This review concerns an antibody Fv, a paired heavy and light variable domain, modelled against the chaperone NapD. Substitutions were tried in turn, each on the best design so far, called here the running best. Every structure was computed, and each difference in binding reflects how a structure prediction model rated that variant's interface; nothing was measured.

Target, chaperone NapD: MSLNEVHISSLIVHCAPEHLATIKSQIEEIDNAEIYGESPEGKIVVVMETENQGFITDNIEVINNLPNVLSTVLVYHQIETELDENESQNKNTGTQHSQTEGEV

Starting design, heavy then light chain: VH: QVQLKESGPGLVQPSQTLSLTCTVSGFSLTSSDVNWVRQATGRGLEWMGGVLSRGIISYNSALKSRLTITRDTSKSQVFLKMHSLQSEDTATYYCARIEKSLSGTVLDFDAWGQGTTVTVSS VL: DIQMTQSPASLSASLGETVTIECRASEDIDDFLAWYQQKPGKSPQLLIYNADTLHTGVPSRFSGSGSGTQYSLKINSLQSEDVASYFCQHGIPPITTFGGGTKLELK

A model of the two together, with the target as the first chain:
Amino acid sequence: MSLNEVHISSLIVHCAPEHLATIKSQIEEIDNAEIYGESPEGKIVVVMETENQGFITDNIEVINNLPNVLSTVLVYHQIETELDENESQNKNTGTQHSQTEGEV
Amino acid sequence: QVQLKESGPGLVQPSQTLSLTCTVSGFSLTSSDVNWVRQATGRGLEWMGGVLSRGIISYNSALKSRLTITRDTSKSQVFLKMHSLQSEDTATYYCARIEKSLSGTVLDFDAWGQGTTVTVSS
Amino acid sequence: DIQMTQSPASLSASLGETVTIECRASEDIDDFLAWYQQKPGKSPQLLIYNADTLHTGVPSRFSGSGSGTQYSLKINSLQSEDVASYFCQHGIPPITTFGGGTKLELK
């Protein structure tokens, strides 16, 4: 109602080690994605913060089509609620709860 | 020079609200994630939730209905508020950092506060 | 949901012995696993990350291994300062999960 929903997803991108730097640079151009970690064996952990599932699918398609990406695997997805400053200042009395799609 | 310090009341009544503060120094809350972890005496570690560096909050689903985590990046502080306390919430509460620059690590807590003990007496 | 199962829950060993602690994930966690040491009365400290990489300042008698769903922490030549609880942990944003812990005592 007055809450903004955020879809938080984690994607593991696999590539050969020699392509890590280039692929990271290309992923960093995606507005709603952030690189959270990597391995020297060629794994990149990407966190995406999107308005809905459609943007998740679009980003996976873009990343999966980058040159030298071997695979992409979506490992986590959940929905959280984030109040902006204006809505926090205007809230009535109720407590707002974010939605969660299973953890642990 | 990285430091985290938890502060707040040590004793709280059942059904009341816990408010804790984590004050950090030696790093920016915009570059590192800070999470809350608790531990009942003689028990294991339970992740409660955390602030991602972009300000997104994630919660343990078991606690989500009564837990609020916020931050003030200008004061280098992260806050925890938990409603409807019960005796099983008696624990040591830690805040801990994830430094995203660690190669090959994700949500690995490389710096911890000393912890603050909270007792919920009936 | 990923569950982390740690074994044994406790163990006793003598100085100089080699001990091994096991951690099993309910699904493949792709080596995103860390180990923590918590000495009595202290905060946990990162010991190993990425399954087998020692954190800065950790003695080389500690080692990690494993892949997929099965991981191990090994302590060679046990020292008295190794008396602690040990926890495995898996975490990829937005979630993290700890194992139940292993309490290590001197015999």

Residues are numbered sequentially along each chain, not by an antibody scheme. H: and L: mark the binder's heavy and light chains, and residues of NapD are called target residues.

The starting design lay across strands and nearby loops of the target. On the heavy side, H:Asp33 hydrogen-bonded to target Tyr36, H:Arg54 formed salt bridges with target Glu34 and Glu49, and H:Lys100 formed another with Glu34. H:Ile56 rested on target Val6, Ile8 and Glu49, H:Lys64 paired with target Glu80, and H:Gly104 joined target Glu38 backbone to backbone. On the light side, L:Asp30 paired with target Lys43, L:Phe32 covered target Ile12 and Val45, and the third loop, from L:His90 to L:Ile95, ran over a largely nonpolar patch that included target Ile8, Val47, Val75 and Tyr76.

The first design combined H:valine 106 to proline, L:aspartate 30 to leucine and L:isoleucine 92 to tyrosine. Predicted binding was improved, and all three became part of the running best. H:Pro106 kept the contact with target Val45. L:Leu30 gave up the salt bridge with target Lys43 but still lay against it and reached Ile12. L:Tyr92 exchanged target Tyr76 for Ile12 while keeping Val75. The added nonpolar cover around Ile12 may have outweighed the lost charge pair, though the three effects cannot be separated.

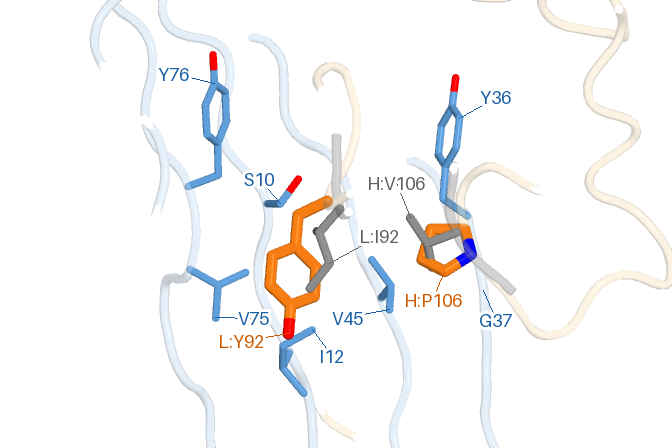
L:isoleucine 92 to tyrosine and H:valine 106 to proline, with the old side chains gray, the new ones orange and target residues including Ile12, Val45 and Val75 blue. Dashes in these pictures mark polar contacts in a single prediction; only those that persist from model to model count as bonds in the text.

Next came a single substitution, H:isoleucine 56 to histidine. It was predicted to be beneficial and was carried forward. The residue stayed on target Ile8, but its second neighbor became Glu80 instead of Glu49. The binder shifted, and H:Lys64 lost its salt bridge with Glu80. Histidine is polar and can carry positive charge, which probably suited this acidic edge better than a purely nonpolar side chain.

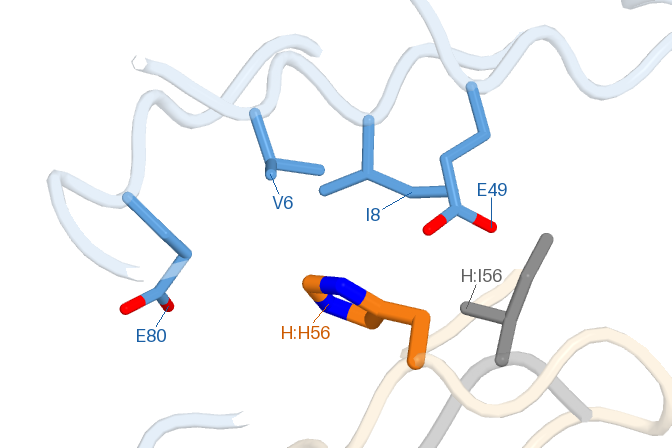
H:isoleucine 56 to histidine, near target Ile8, Glu49 and Glu80.

The following design carried H:histidine 56 to isoleucine, H:proline 106 to valine and H:leucine 107 to proline. It scored below the running best, which stood. H:Ile56 returned to target Ile8 and Glu49, and H:Lys64 recovered its salt bridge with Glu80. H:Pro106 had been resting on target Tyr36 and Val45; H:Val106 made only slight contact with Tyr36. Residue 107 had no steady target contact either way. The weaker hold at position 106 may have contributed, but the set does not show which substitution cost most.

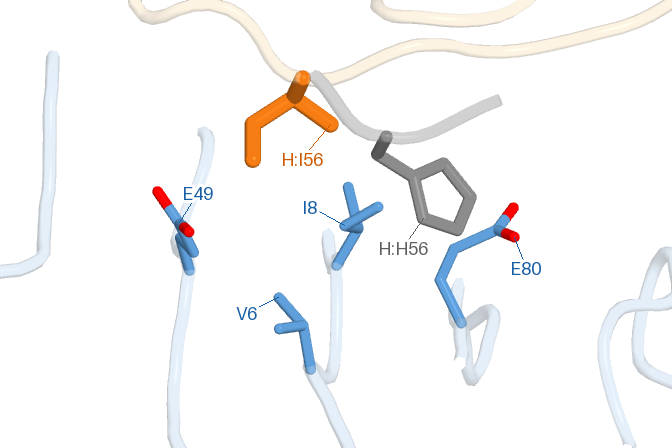
H:histidine 56 to isoleucine, near target Ile8, Glu49 and Glu80.

Another design joined H:aspartate 33 to arginine, H:serine 103 to methionine and L:proline 94 to lysine. The calculation strongly disfavored it, and the running best was kept. Before the change, H:Asp33 hydrogen-bonded to target Tyr36, H:Ser103 did the same with target Glu38, and L:Pro94 sat on target Ile8 and Tyr76. The model could not place the variant with confidence, so there were no new contacts to read. All three side chains became larger, and crowding is one possible cause.

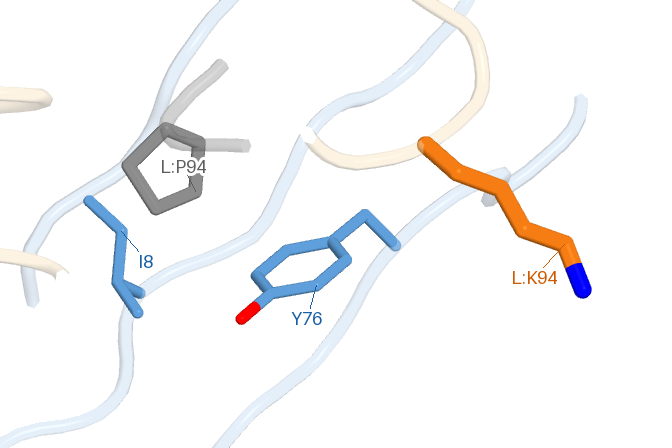
L:proline 94 to lysine, with the variant laid onto the earlier design's pose, near target Ile8 and Tyr76.

H:aspartate 33 to serine, H:proline 106 to phenylalanine and L:proline 93 to aspartate were then tried together. Predicted binding was greatly reduced, and none was retained. In the running best, L:Pro93 made a backbone hydrogen bond to target Ser10 and lay against Tyr36 and Val47, while H:Pro106 covered Tyr36 and Val45. The predicted placement was again too uncertain to show what replaced them. A charged aspartate is a doubtful partner for Val47, but the blame could not be assigned.

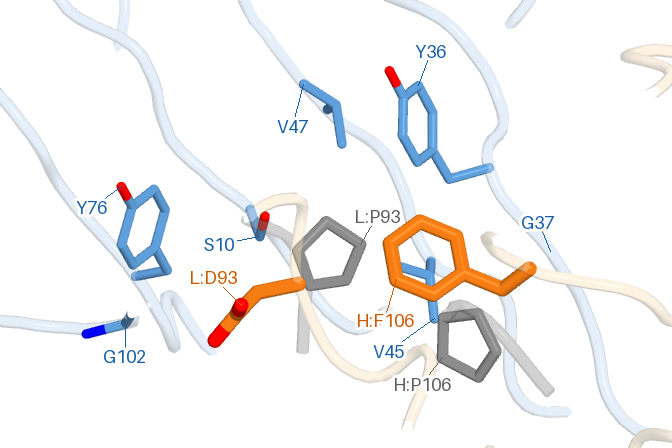
L:proline 93 to aspartate and H:proline 106 to phenylalanine, near target Ser10, Tyr36, Val45 and Val47.

One design paired H:lysine 100 to arginine with L:tyrosine 92 to leucine and L:isoleucine 95 to methionine. It scored far below the running best, which did not change. H:Arg100 preserved the salt bridge with target Glu34 and the contact with Tyr36, and L:Met95 stayed on target Tyr76. L:Leu92, however, only grazed Ile12 and Val75, which L:Tyr92 had covered well. The binder also moved, and H:Asp33 lost its hold on Tyr36. The smaller side chain at L:92 probably left part of the patch uncovered, though it was not tested alone.

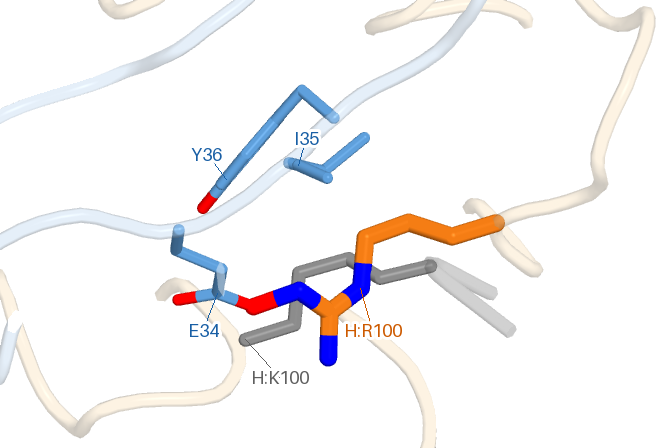
H:lysine 100 to arginine, near target Glu34 and Tyr36.

H:aspartate 33 to alanine, H:isoleucine 98 to leucine and L:leucine 30 to arginine formed the next set. It was predicted to be beneficial, and all three entered the running best. H:Ala33 gave up the hydrogen bond to target Tyr36 and scarcely met it, but H:Leu98 now rested on that tyrosine, as did H:Leu52. H:Ser53 gained hydrogen bonds to Glu34 and, through its backbone, to Tyr36. L:Arg30 made only light contact with target Ile12, Lys43, Val73 and Val75. The gain may have come from the closer fit around Tyr36, with no single substitution isolated.

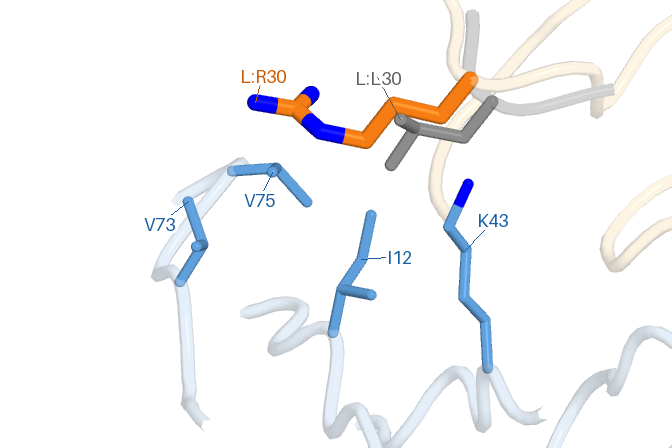
L:leucine 30 to arginine, near target Ile12, Lys43, Val73 and Val75.

L:phenylalanine 32 to leucine was tested alone. Predicted binding was reduced, and phenylalanine stayed. L:Phe32 had covered target Ile12, Lys43 and Val45; L:Leu32 kept the last two but lost Ile12. Elsewhere, H:Pro106 came away from Val45 while H:Leu107 moved onto it. Leucine is smaller and lacks the aromatic ring, which may explain the poorer cover.

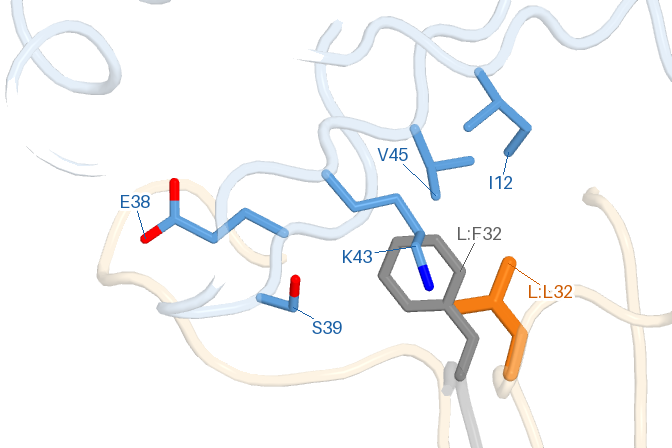
L:phenylalanine 32 to leucine, near target Ile12, Lys43 and Val45.

The same light-chain substitution, L:phenylalanine 32 to leucine, returned alongside H:serine 53 to glutamine and H:histidine 56 to asparagine. This design was strongly disfavored by the calculation, and the running best held. H:Ser53 had been hydrogen-bonded to target Glu34 and Tyr36, and H:His56 had rested on Ile8 and Glu49. The variant had no dependable predicted placement. Leucine at L:32 was already known to be unfavorable by itself, and the larger drop suggests that the heavy-chain pair added to the loss.

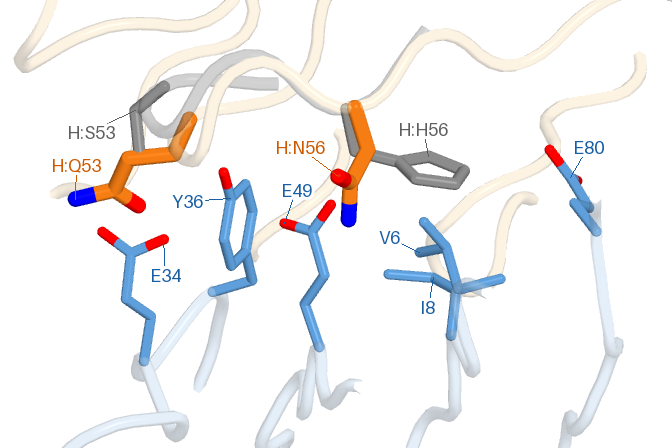
H:histidine 56 to asparagine and H:serine 53 to glutamine, with the variant laid onto the earlier design's pose, near target Ile8, Glu34, Tyr36 and Glu49.

H:leucine 52 to phenylalanine, H:histidine 56 to glutamate and L:proline 94 to valine were combined next. The set was predicted to be highly deleterious and was dropped. H:Phe52 still rested on target Tyr36. H:Glu56 still met Ile8 and Glu49, but its negative charge now lay close to both Glu34 and Glu49, a likely source of repulsion. L:Val94 kept Tyr76 and lost Ile8, and the backbone pairing between H:Gly104 and target Glu38 disappeared.

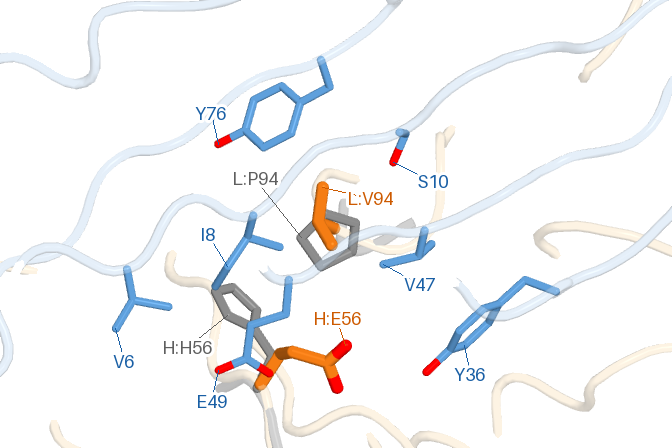
H:histidine 56 to glutamate and L:proline 94 to valine, near target Ile8, Glu49 and Tyr76.

Another set held H:proline 106 to asparagine, L:arginine 30 to serine and L:tyrosine 92 to threonine. Predicted binding fell far below that of the running best, which was left unaltered. H:Asn106 paired backbone to backbone with target Tyr36 but no longer covered Val45, and L:Ser30 lay against Lys43. L:Thr92 only skimmed Ser10, Val45 and Val75, where L:Tyr92 had rested firmly on Ile12 and Val75. Threonine is smaller and has no ring, so poorer cover there was a plausible part of the loss.

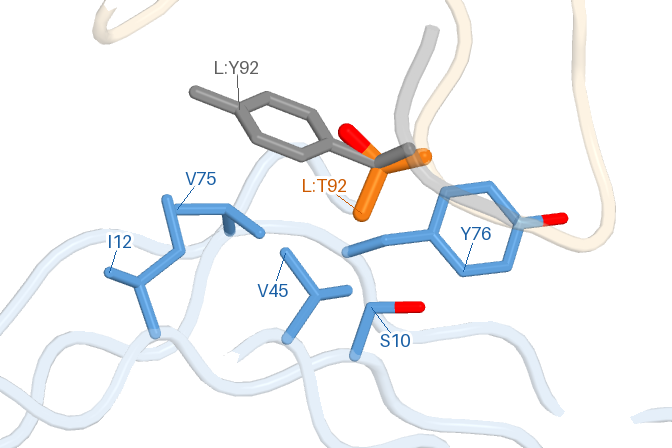
L:tyrosine 92 to threonine, near target Ser10, Ile12, Val45 and Val75.

A further design carried H:histidine 56 to isoleucine, L:arginine 30 to aspartate and L:tyrosine 92 to isoleucine. It scored far below the running best and was set aside. H:Ile56 kept the same target neighbors as histidine, Ile8 and Glu49. L:Asp30 formed a salt bridge with target Lys43, yet this did not rescue the design. L:Ile92 touched Val45 and Val75 but not Ile12. Losing the large aromatic side chain may have mattered, although the binder also shifted and H:Gly104 lost its pairing with Glu38.

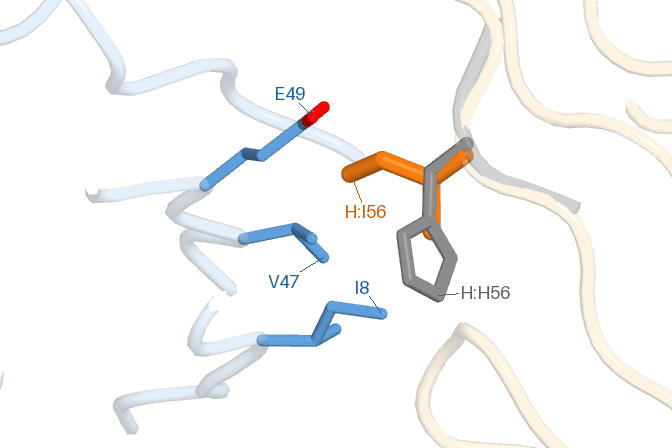
H:histidine 56 to isoleucine, with the old binder laid onto the new pose, near target Ile8 and Glu49.

L:phenylalanine 32 to tyrosine was a single substitution. Predicted binding was greatly reduced, and phenylalanine remained. L:Tyr32 still lay on target Ile12 and Val45 but lost Lys43, and L:Asn50 lost its hydrogen bond to the backbone of target Glu38. Tyrosine keeps the ring but adds a polar hydroxyl, which may be poorly suited to a place beside isoleucine and valine.

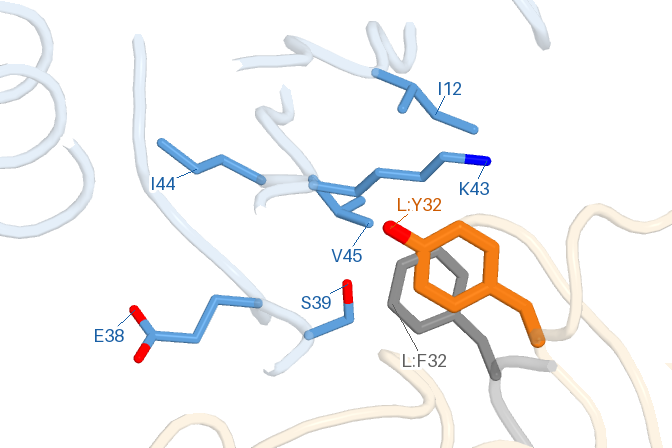
L:phenylalanine 32 to tyrosine, near target Ile12, Lys43 and Val45.

L:proline 93 to threonine was also tried alone. The calculation disfavored it by a wide margin, and proline was kept. L:Pro93 had made its backbone hydrogen bond to target Ser10 while resting on Tyr36 and Val47. The model gave no trustworthy placement for the threonine variant, so the contacts do not explain the drop. They show only that losing this proline was enough to cause it.

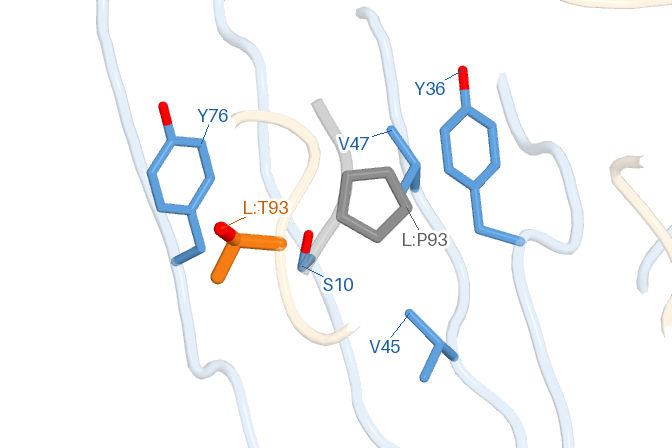
L:proline 93 to threonine, near target Ser10, Tyr36 and Val47.

L:proline 93 to isoleucine was grouped with H:leucine 52 to isoleucine and H:serine 101 to isoleucine. Predicted binding was again much reduced, and the running best was unchanged. L:Ile93 retained every listed contact of the proline, and H:Ile52 stayed on target Tyr36. H:Ile101 made slight contact, as the serine had. The visible losses lay elsewhere: H:Leu98 left Tyr36 and H:His56 left Glu49. These seem modest beside the size of the drop, which the contacts do not fully explain.

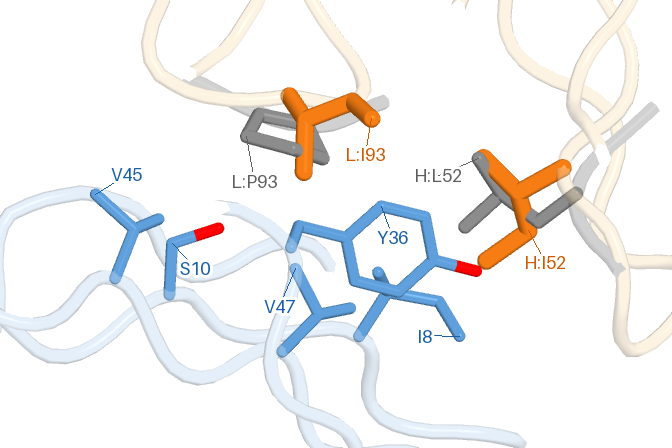
L:proline 93 to isoleucine and H:leucine 52 to isoleucine, near target Ser10, Tyr36 and Val47.

H:serine 53 to proline, H:glycine 104 to leucine and L:tyrosine 92 to isoleucine made up another design. It was predicted to be strongly deleterious, and none of it was adopted. H:Pro53 lay on target Tyr36 but lost the hydrogen bonds to Glu34 and Tyr36. H:Leu104 moved to target Pro40 and gave up the backbone pairing with Glu38. L:Ile92 held Ile12 and Val75, as tyrosine had. The lost hydrogen bonds on the heavy side were the likelier cause, but the three were not separated.

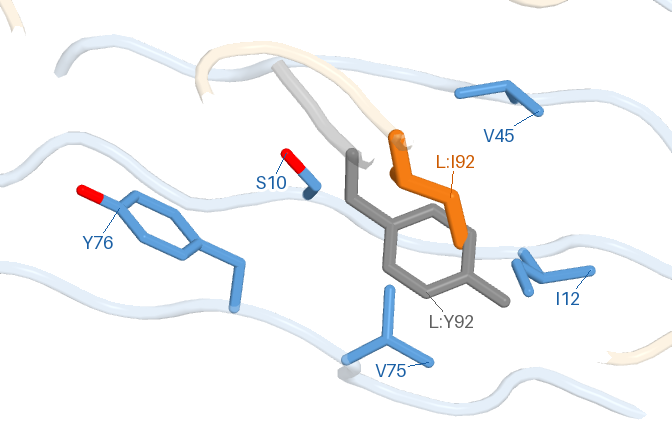
L:tyrosine 92 to isoleucine, near target Ile12 and Val75.

H:arginine 54 to tyrosine was made alone. Predicted binding dropped far below the running best, and arginine was retained. H:Arg54 had formed a salt bridge with target Glu34 and hydrogen-bonded to the backbone of target Asp31. H:Tyr54 turned to Val47 and Glu49, with a hydrogen bond to Glu49, but had no positive charge to offer Glu34. That missing charge probably accounts for much of the loss.

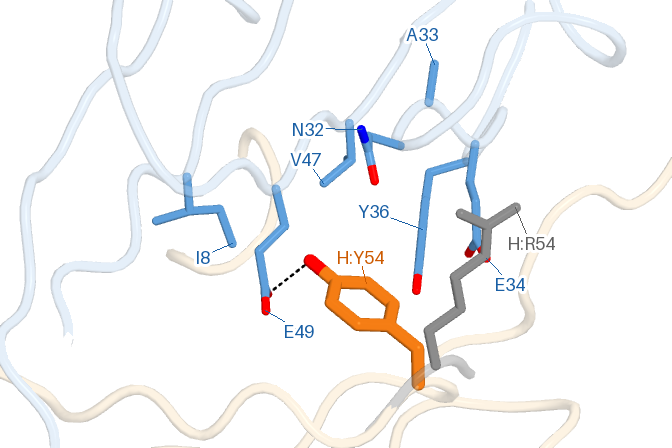
H:arginine 54 to tyrosine, near target Glu34, Val47 and Glu49.

The best design overall was therefore the one that took in H:aspartate 33 to alanine, H:isoleucine 98 to leucine and L:leucine 30 to arginine. It also carried H:isoleucine 56 to histidine, H:valine 106 to proline and L:isoleucine 92 to tyrosine, and was predicted to bind far better than the starting design.

Best design, heavy then light chain: VH: QVQLKESGPGLVQPSQTLSLTCTVSGFSLTSSAVNWVRQATGRGLEWMGGVLSRGHISYNSALKSRLTITRDTSKSQVFLKMHSLQSEDTATYYCARLEKSLSGTPLDFDAWGQGTTVTVSS VL: DIQMTQSPASLSASLGETVTIECRASEDIRDFLAWYQQKPGKSPQLLIYNADTLHTGVPSRFSGSGSGTQYSLKINSLQSEDVASYFCQHGYPPITTFGGGTKLELK

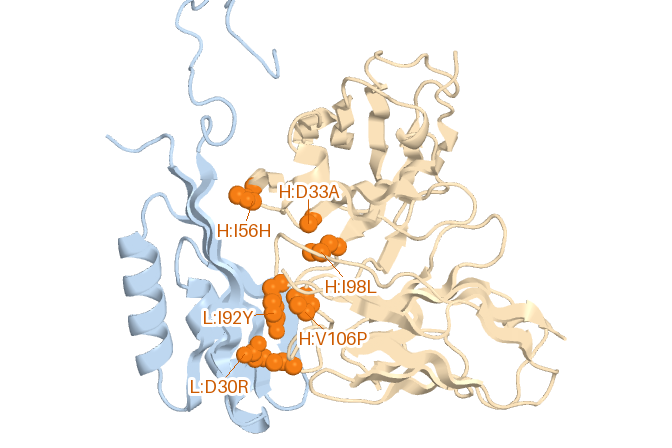
The whole complex of the best design, with NapD pale blue, the binder pale orange and the side chains that differ from the start shown as orange spheres.

Taken together, the predictions favored a binder that met the acidic part of this target with positive charge and its nonpolar strands with well-fitted, mostly nonpolar side chains. The clearest evidence came from substitutions made alone. H:54 called for arginine, facing target Glu34. L:32 called for phenylalanine: leucine was worse and tyrosine much worse, so both the ring and its nonpolar character seemed to count beside Ile12 and Val45. L:93 called for proline, for reasons the contacts left open. At H:56, histidine improved on isoleucine; asparagine, glutamate and a return to isoleucine all appeared in weaker designs, but always in company.

Other lessons were less certain because the substitutions came in groups. Tyrosine at L:92 was favored for covering Ile12 and Val75, and every set that replaced it fared much worse. Proline at H:106 was part of an improvement, and sets with valine, phenylalanine or asparagine there lost ground. Around target Tyr36, alanine at H:33 and leucine at H:98 arrived together in a better design, so a hydrogen bond from H:33 did not appear essential. H:Ser53, H:Lys100 and H:Gly104 held useful polar or backbone contacts and were best left alone until tested singly. At L:30, leucine and then arginine accompanied gains, while a salt bridge from aspartate to Lys43 did not secure a good result. The predictions advised against negative charge near Glu34 and Glu49, against small replacements at L:92, and against any change at L:93.